The target is a SHOCT domain-containing protein from Alphaproteobacteria.

Target sequence: MSRLTTAERDALPDSAFALPGRRYPIPDETHARDALARASEMLHRGDLTQEEYDTIVRRARAVLGED

Starting minibinder: QKLNSFYSSSYLFDRILEILEELLKKIPKDTELSEEEIEKIVEEAVNRVIKETGVSSEAVESQFWILRDFFVYKIEKKRAAQ

Modelled complex:
Amino acid sequence: MSRLTTAERDALPDSAFALPGRRYPIPDETHARDALARASEMLHRGDLTQEEYDTIVRRARAVLGED
Amino acid sequence: QKLNSFYSSSYLFDRILEILEELLKKIPKDTELSEEEIEKIVEEAVNRVIKETGVSSEAVESQFWILRDFFVYKIEKKRAAQ
């Protein structure tokens, strides 16, 4: 799956993003997998809080059907 | 033949983030960037990694919006650090 266009992203409801502020789009399984991988990396970089990380993981896993 | 198989998604993502941080250093802290300007900078970083590694654009393009949101976050963090 290639990048969401700006129009496609703007059409997503806020609920299709893992964090407030429309951060970490998770509208499908491809984006959810990317969000999991990137959240782990960002946590280790110090660029996410643990709370933000846990939220991303929980929501992305729900999209993947892994809870 | 198989450059994509040599580069993990984590490596590619990290490299793009490094380029974004380098590009951010060149931007004055009080510069206001439009959404279009921000997207172009993120595209530049992505394209550099594609050129450096030879991976297909599909290997990295699905992550574009995470990268864009990271860059916006770093801009805001840089301004707040003053």

Every structure and every verdict on binding here is a computed prediction, not a measurement.

## Trial 1: S9D and F70M

What do S9D in binder helix 2 and F70M in helix 4 do? Predicted affinity is about the same, so the starting design remains the parent, the best so far and the base for further changes. S9 grazes target R38, whereas D9 sits near the like charge of target D34. M70 keeps the contacts of F70 with target M42 and D47, suggesting that another hydrophobic side chain can fit there.

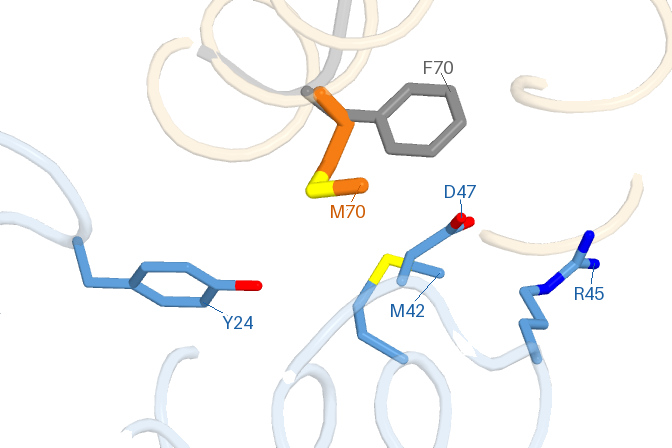
F70M, with the old side chain in gray, the new one in orange, and target Y24, M42, R45 and D47 in blue. These views use one predicted model apiece and draw its polar contacts as dashes; the text counts only contacts that most of the models share.

## Trial 2: F64W and Y73R

How do F64W and Y73R, both in helix 4, fare? They come out far ahead in the prediction and enter the parent. W64 lies against target R3, as F64 does, but offers a broader ring. Y73 only skims target R23 and D47, while R73 rests against R23 despite their like charges, and binder D69 gains a salt bridge to R23. The ring or the bridge could explain the gain, but neither change is tested alone.

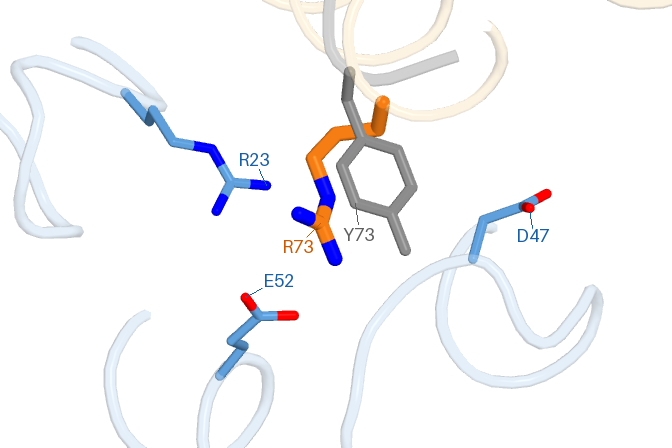
Y73R with target R23, D47 and E52.

## Trial 3: L17I and S62K

What follows from L17I in helix 2 and S62K in helix 4? The predicted effect is roughly neutral, and the parent stays. Either side chain at 17 touches target R45. K62 gives up the serine's hydrogen bond to target D34, and binder Q63 loses its contact with D34 and its hydrogen bond to target R38. A new contact between binder F13 and target E41 may partly compensate.

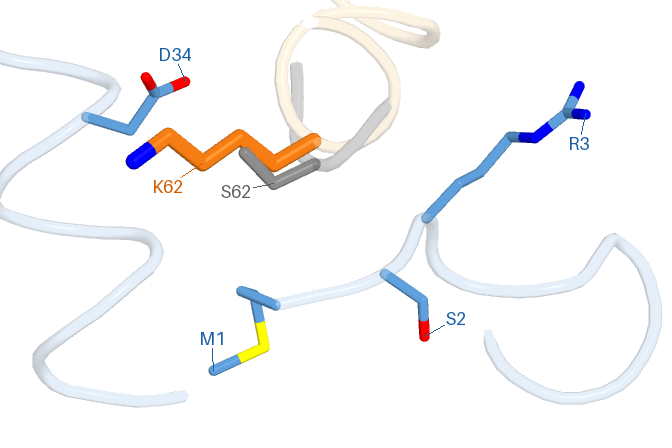
S62K with target M1, S2, R3 and D34.

## Trial 4: W65S and I66L

What happens with W65S and I66L, neighbors in helix 4? The design is far less likely to bind, by the model, and is dropped. In the parent, W65 hydrogen-bonds to the backbone of target L4 and nestles among L4, T6, R9 and P25, while I66 meets target Y24 and R38. The variant cannot be placed reliably on the target. Losing the large indole ring is a plausible cause, though I66L may contribute.

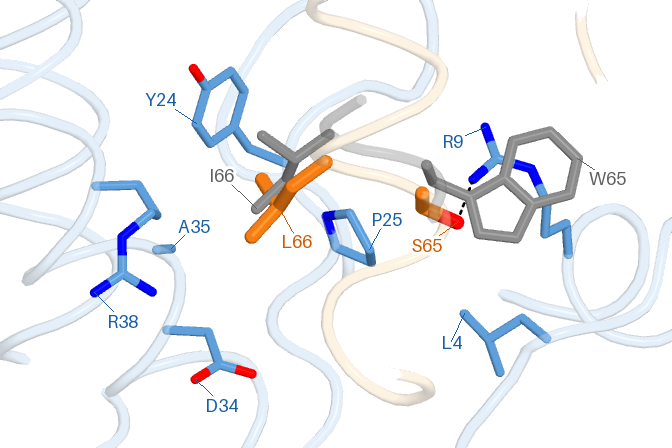
W65S and I66L with target L4, R9, Y24, P25 and R38.

## Trial 5: E61Q and D69W

Where do E61Q and D69W in helix 4 leave the design? Predicted affinity is lower, so neither is kept. Q61 still touches target R3 but cannot form the glutamate's salt bridge. W69 trades the bridge to target R23 for contact with L19, R23, Y24 and L48, and binder R73 shifts from R23 to the target's D47 backbone and E52. These additions apparently fail to repay the lost charge pairs.

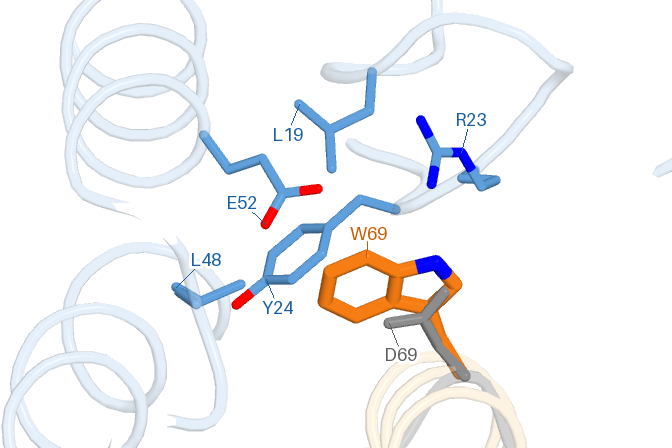
D69W with target L19, R23, Y24, L48 and E52.

## Trial 6: W65Q, F70Y and K77H

How does helix 4 respond to W65Q, F70Y and K77H? The predicted effect is strongly negative, and the parent stands. There, F70 lies against target M42, R45 and D47, and K77 just brushes target G46 and D47. The variant's placement is too uncertain to read contacts from. As in trial 4, suspicion falls on losing W65: glutamine can donate a hydrogen bond but lacks the ring's broad surface.

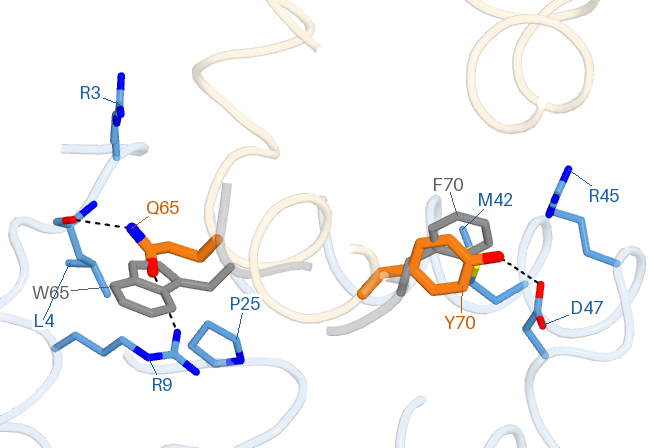
W65Q and F70Y with target L4, R9, P25, M42, R45 and D47.

## Trial 7: D69S

What does D69S in helix 4 do alone? It comes out behind in the prediction, and D69 stays. The aspartate lies against target R23 and forms a salt bridge with it, whereas the short, neutral serine hardly reaches target R22 and R23. Together with trial 5, this suggests that the position needs negative charge, which neither serine nor tryptophan supplies.

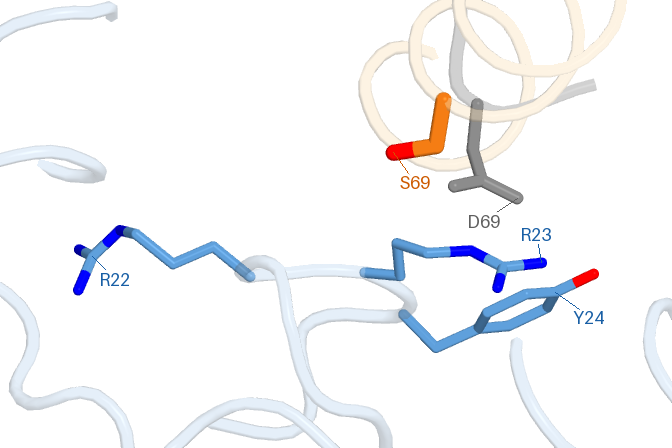
D69S with target R22, R23 and Y24.

## Trial 8: I66Y, F70Y and R73I

What comes of I66Y, F70Y and R73I along helix 4? By the model, this design is less likely to bind, and it is set aside. Y66 still meets target Y24 and R38, and Y70 adds a hydrogen bond to target R45, but I73 has little contact with target R23. Binder S62 and Q63 lose their hydrogen bonds to target D34 and R38, perhaps because the bulkier Y66 shifts the helix.

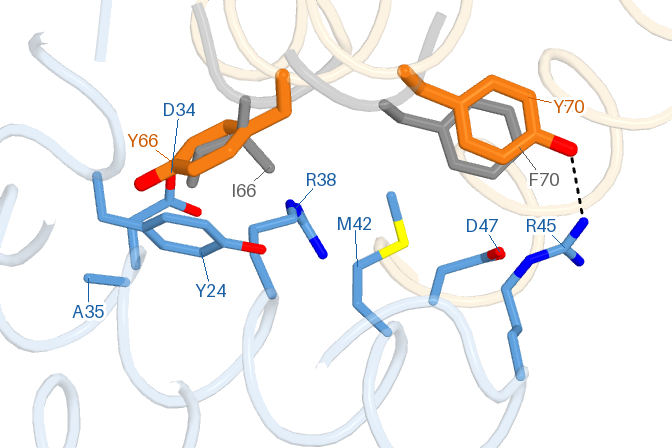
I66Y and F70Y with target Y24, D34, R38, M42, R45 and D47.

## Trial 9: I66V

What is the effect of I66V in helix 4 by itself? Predicted affinity is lower, so the parent keeps isoleucine. Both side chains touch target Y24 and R38, and the contacts alone do not explain the result. Valine has the same beta branching but one carbon fewer, so it may fill the space less snugly.

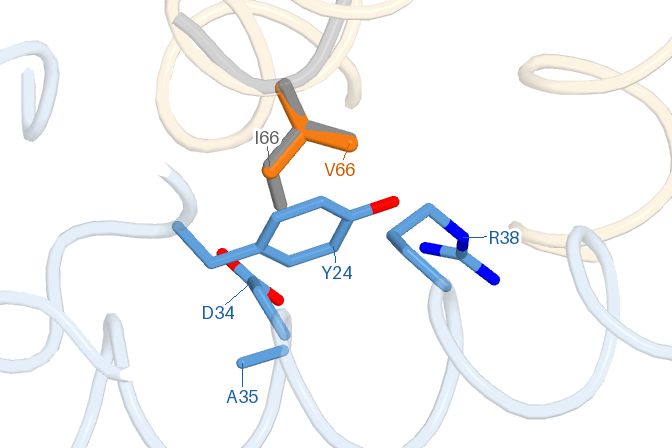
I66V with target Y24, D34, A35 and R38.

## Trial 10: L17W, E43D and S62N

How do L17W, E43D and S62N, in helices 2, 3 and 4, fare together? They fall far behind in the prediction and are discarded. In the parent, L17 leans on target R45, E43 pairs with target R3, and S62 hydrogen-bonds to target D34. The model finds no dependable arrangement for the variant. Crowding by the larger residues at 17 or 62 is possible, but the cause is unresolved.

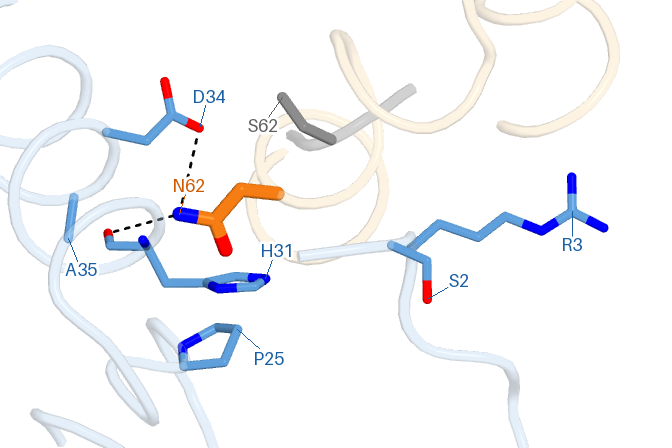
S62N with target S2, R3, P25, H31, D34 and A35.

## Trial 11: Q1N and E43D

What if E43D comes with Q1N, at the binder's N terminus? The predicted effect is positive, and this design becomes the parent. Neither residue at position 1 has a lasting target contact. D43 keeps the salt bridge to target R3 with a shorter side chain, so the contacts offer no clear reason for the gain. The result does suggest that E43D alone is not behind the drop in trial 10.

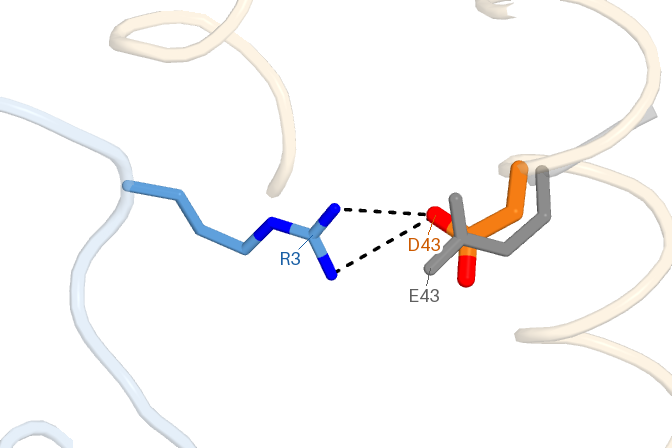
E43D with target R3.

## Trial 12: F13I

What does F13I do in helix 2? Predicted affinity is higher, and the change is carried forward. F13 touches target R38 and M42, while I13 touches only R38. Losing a contact does not explain an improvement, though the smaller hydrophobic side chain may sit more comfortably along the arginine in this parent.

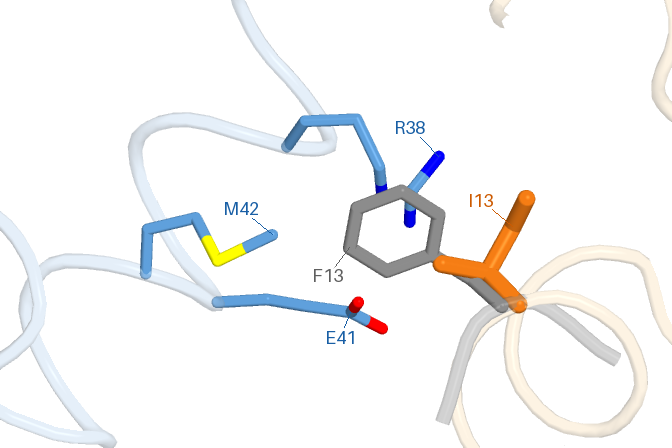
F13I with target R38, E41 and M42.

## Trial 13: D14H, E21W and Q63D

What results from D14H and E21W in helix 2, with Q63D in helix 4? The model makes this design much less likely to bind, and the parent is unchanged. H14 removes a like charge near target E41 and hydrogen-bonds to target R45, but W21 loses the salt bridge to R45. D63 pairs with target R38 while bringing negative charge close to target D34, and binder K77 loses a bridge to target D47. The repulsion and lost bridges may outweigh the gains.

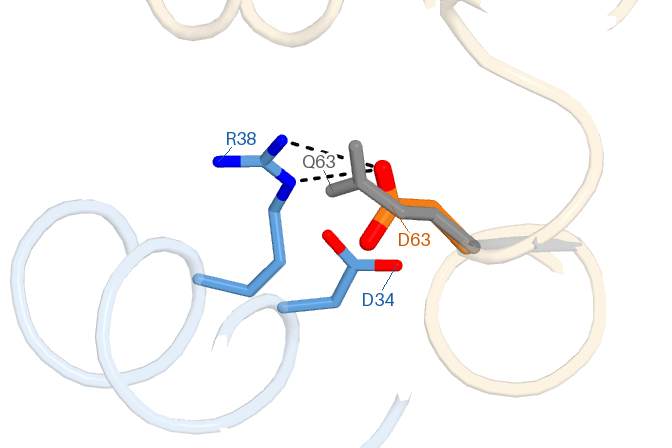
Q63D with target D34 and R38.

## Trial 14: Q63M and R79K

How do Q63M and R79K in helix 4 compare with the parent? Predicted affinity is far lower, and the pair is not kept. M63 still lies against target D34 and R38 but lacks the glutamine's hydrogen bond to R38. Position 79 makes no persistent target contact either way, so the lost bond is a possible cause, at least with these neighboring residues.

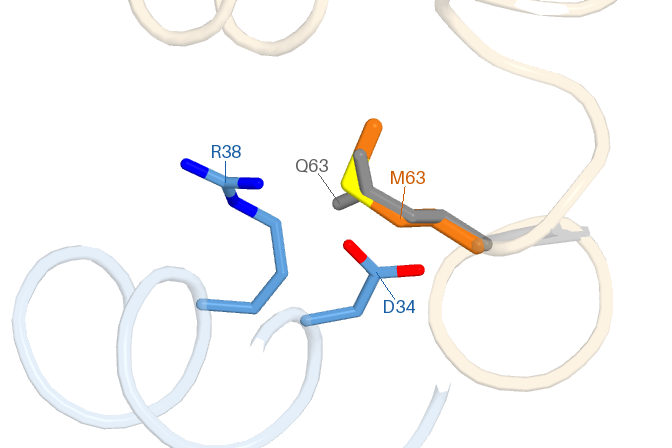
Q63M with target D34 and R38.

## Trial 15: I13F, Q63M and R68Y

What happens when Q63M comes with I13F in helix 2 and R68Y in helix 4? The combination comes out ahead in the prediction and becomes the parent. The restored F13 spans target R38, E41 and M42. M63 rests on R38 and hydrogen-bonds through its own backbone to target D34, while neither residue at 68 engages the target steadily.

Elsewhere, binder S9 and E39 gain hydrogen bonds to target R38 and T6, and binder S62 meets target H31. Binder D43 and E61 lose their bridges to target R3, and binder L17 leaves target M42. The interface seems to settle differently, which may explain the contrast with trials 12 and 14, but no single change can take the credit.

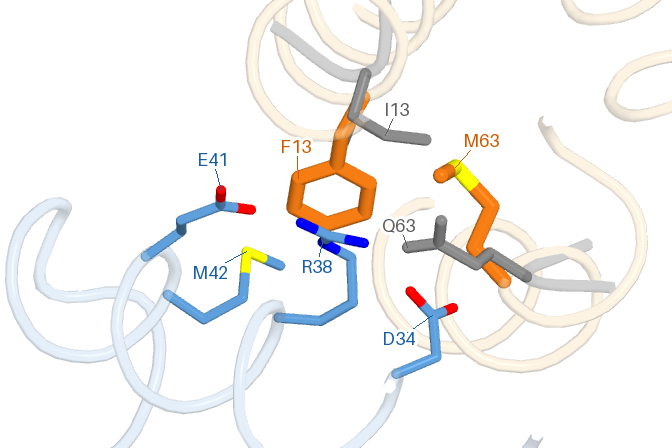
I13F and Q63M with target D34, R38, E41 and M42.

## Trial 16: E36D and S57E

What do E36D in helix 3 and S57E in helix 4 bring? The design is about level with the parent in the prediction and is not adopted. Neither new residue holds a target contact, and S57 only grazes target M1 to begin with. Binder F70 gains contact with target D47 as binder S62 loses its hydrogen bond to target D34, shifts that may cancel.

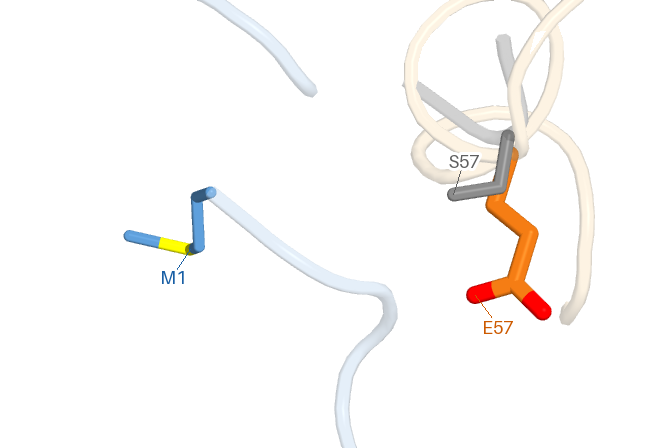
S57E with target M1.

## The final design

The design from trial 15 is the best overall, with far higher predicted affinity than the start. It carries Q1N, E43D, Q63M, F64W, R68Y and Y73R.

Final sequence: NKLNSFYSSSYLFDRILEILEELLKKIPKDTELSEEEIEKIVDEAVNRVIKETGVSSEAVESMWWILYDFFVRKIEKKRAAQ

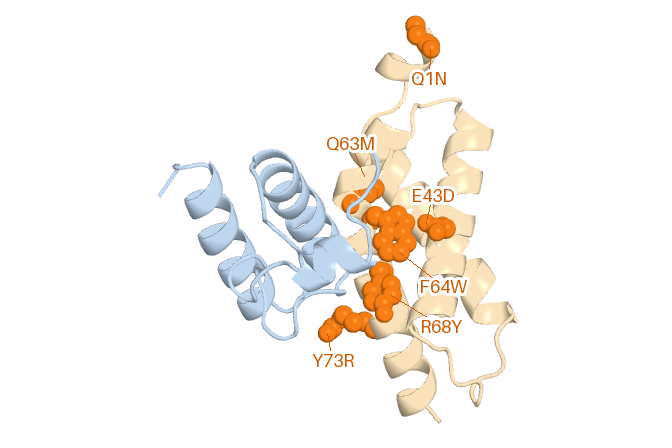
The final complex, with the target in pale blue, the binder in pale orange, and side chains that differ from the start as orange spheres.

The predictions favor an interface built on binder helix 4. They prefer tryptophan at 65, among target L4, T6, R9 and P25; isoleucine at 66, against target Y24 and R38; and aspartate at 69, paired with target R23. Binder W64 and R73 are favored as a pair, lying against target R3 and R23. A small polar serine at 62 bonds to target D34, and a hydrophobic residue at 70 covers target M42, though both positions show some tolerance.

On helix 2, the favored design has serines at 9 and 10 bonding to target R38 and E41, hydrophobic side chains at 13 and 17 against target R38 and R45, and glutamate at 21 paired with R45. The preferred residues at 13 and 63 depend on context: M63 comes out ahead only alongside F13 and Y68.

The model disfavors shrinking I66 and removing the charge at 69. Designs that replace W65, combine bulkier residues at 17 and 62, or give up E21 while placing an acid beside target D34 also fall far behind in the predictions, so those combinations are best avoided.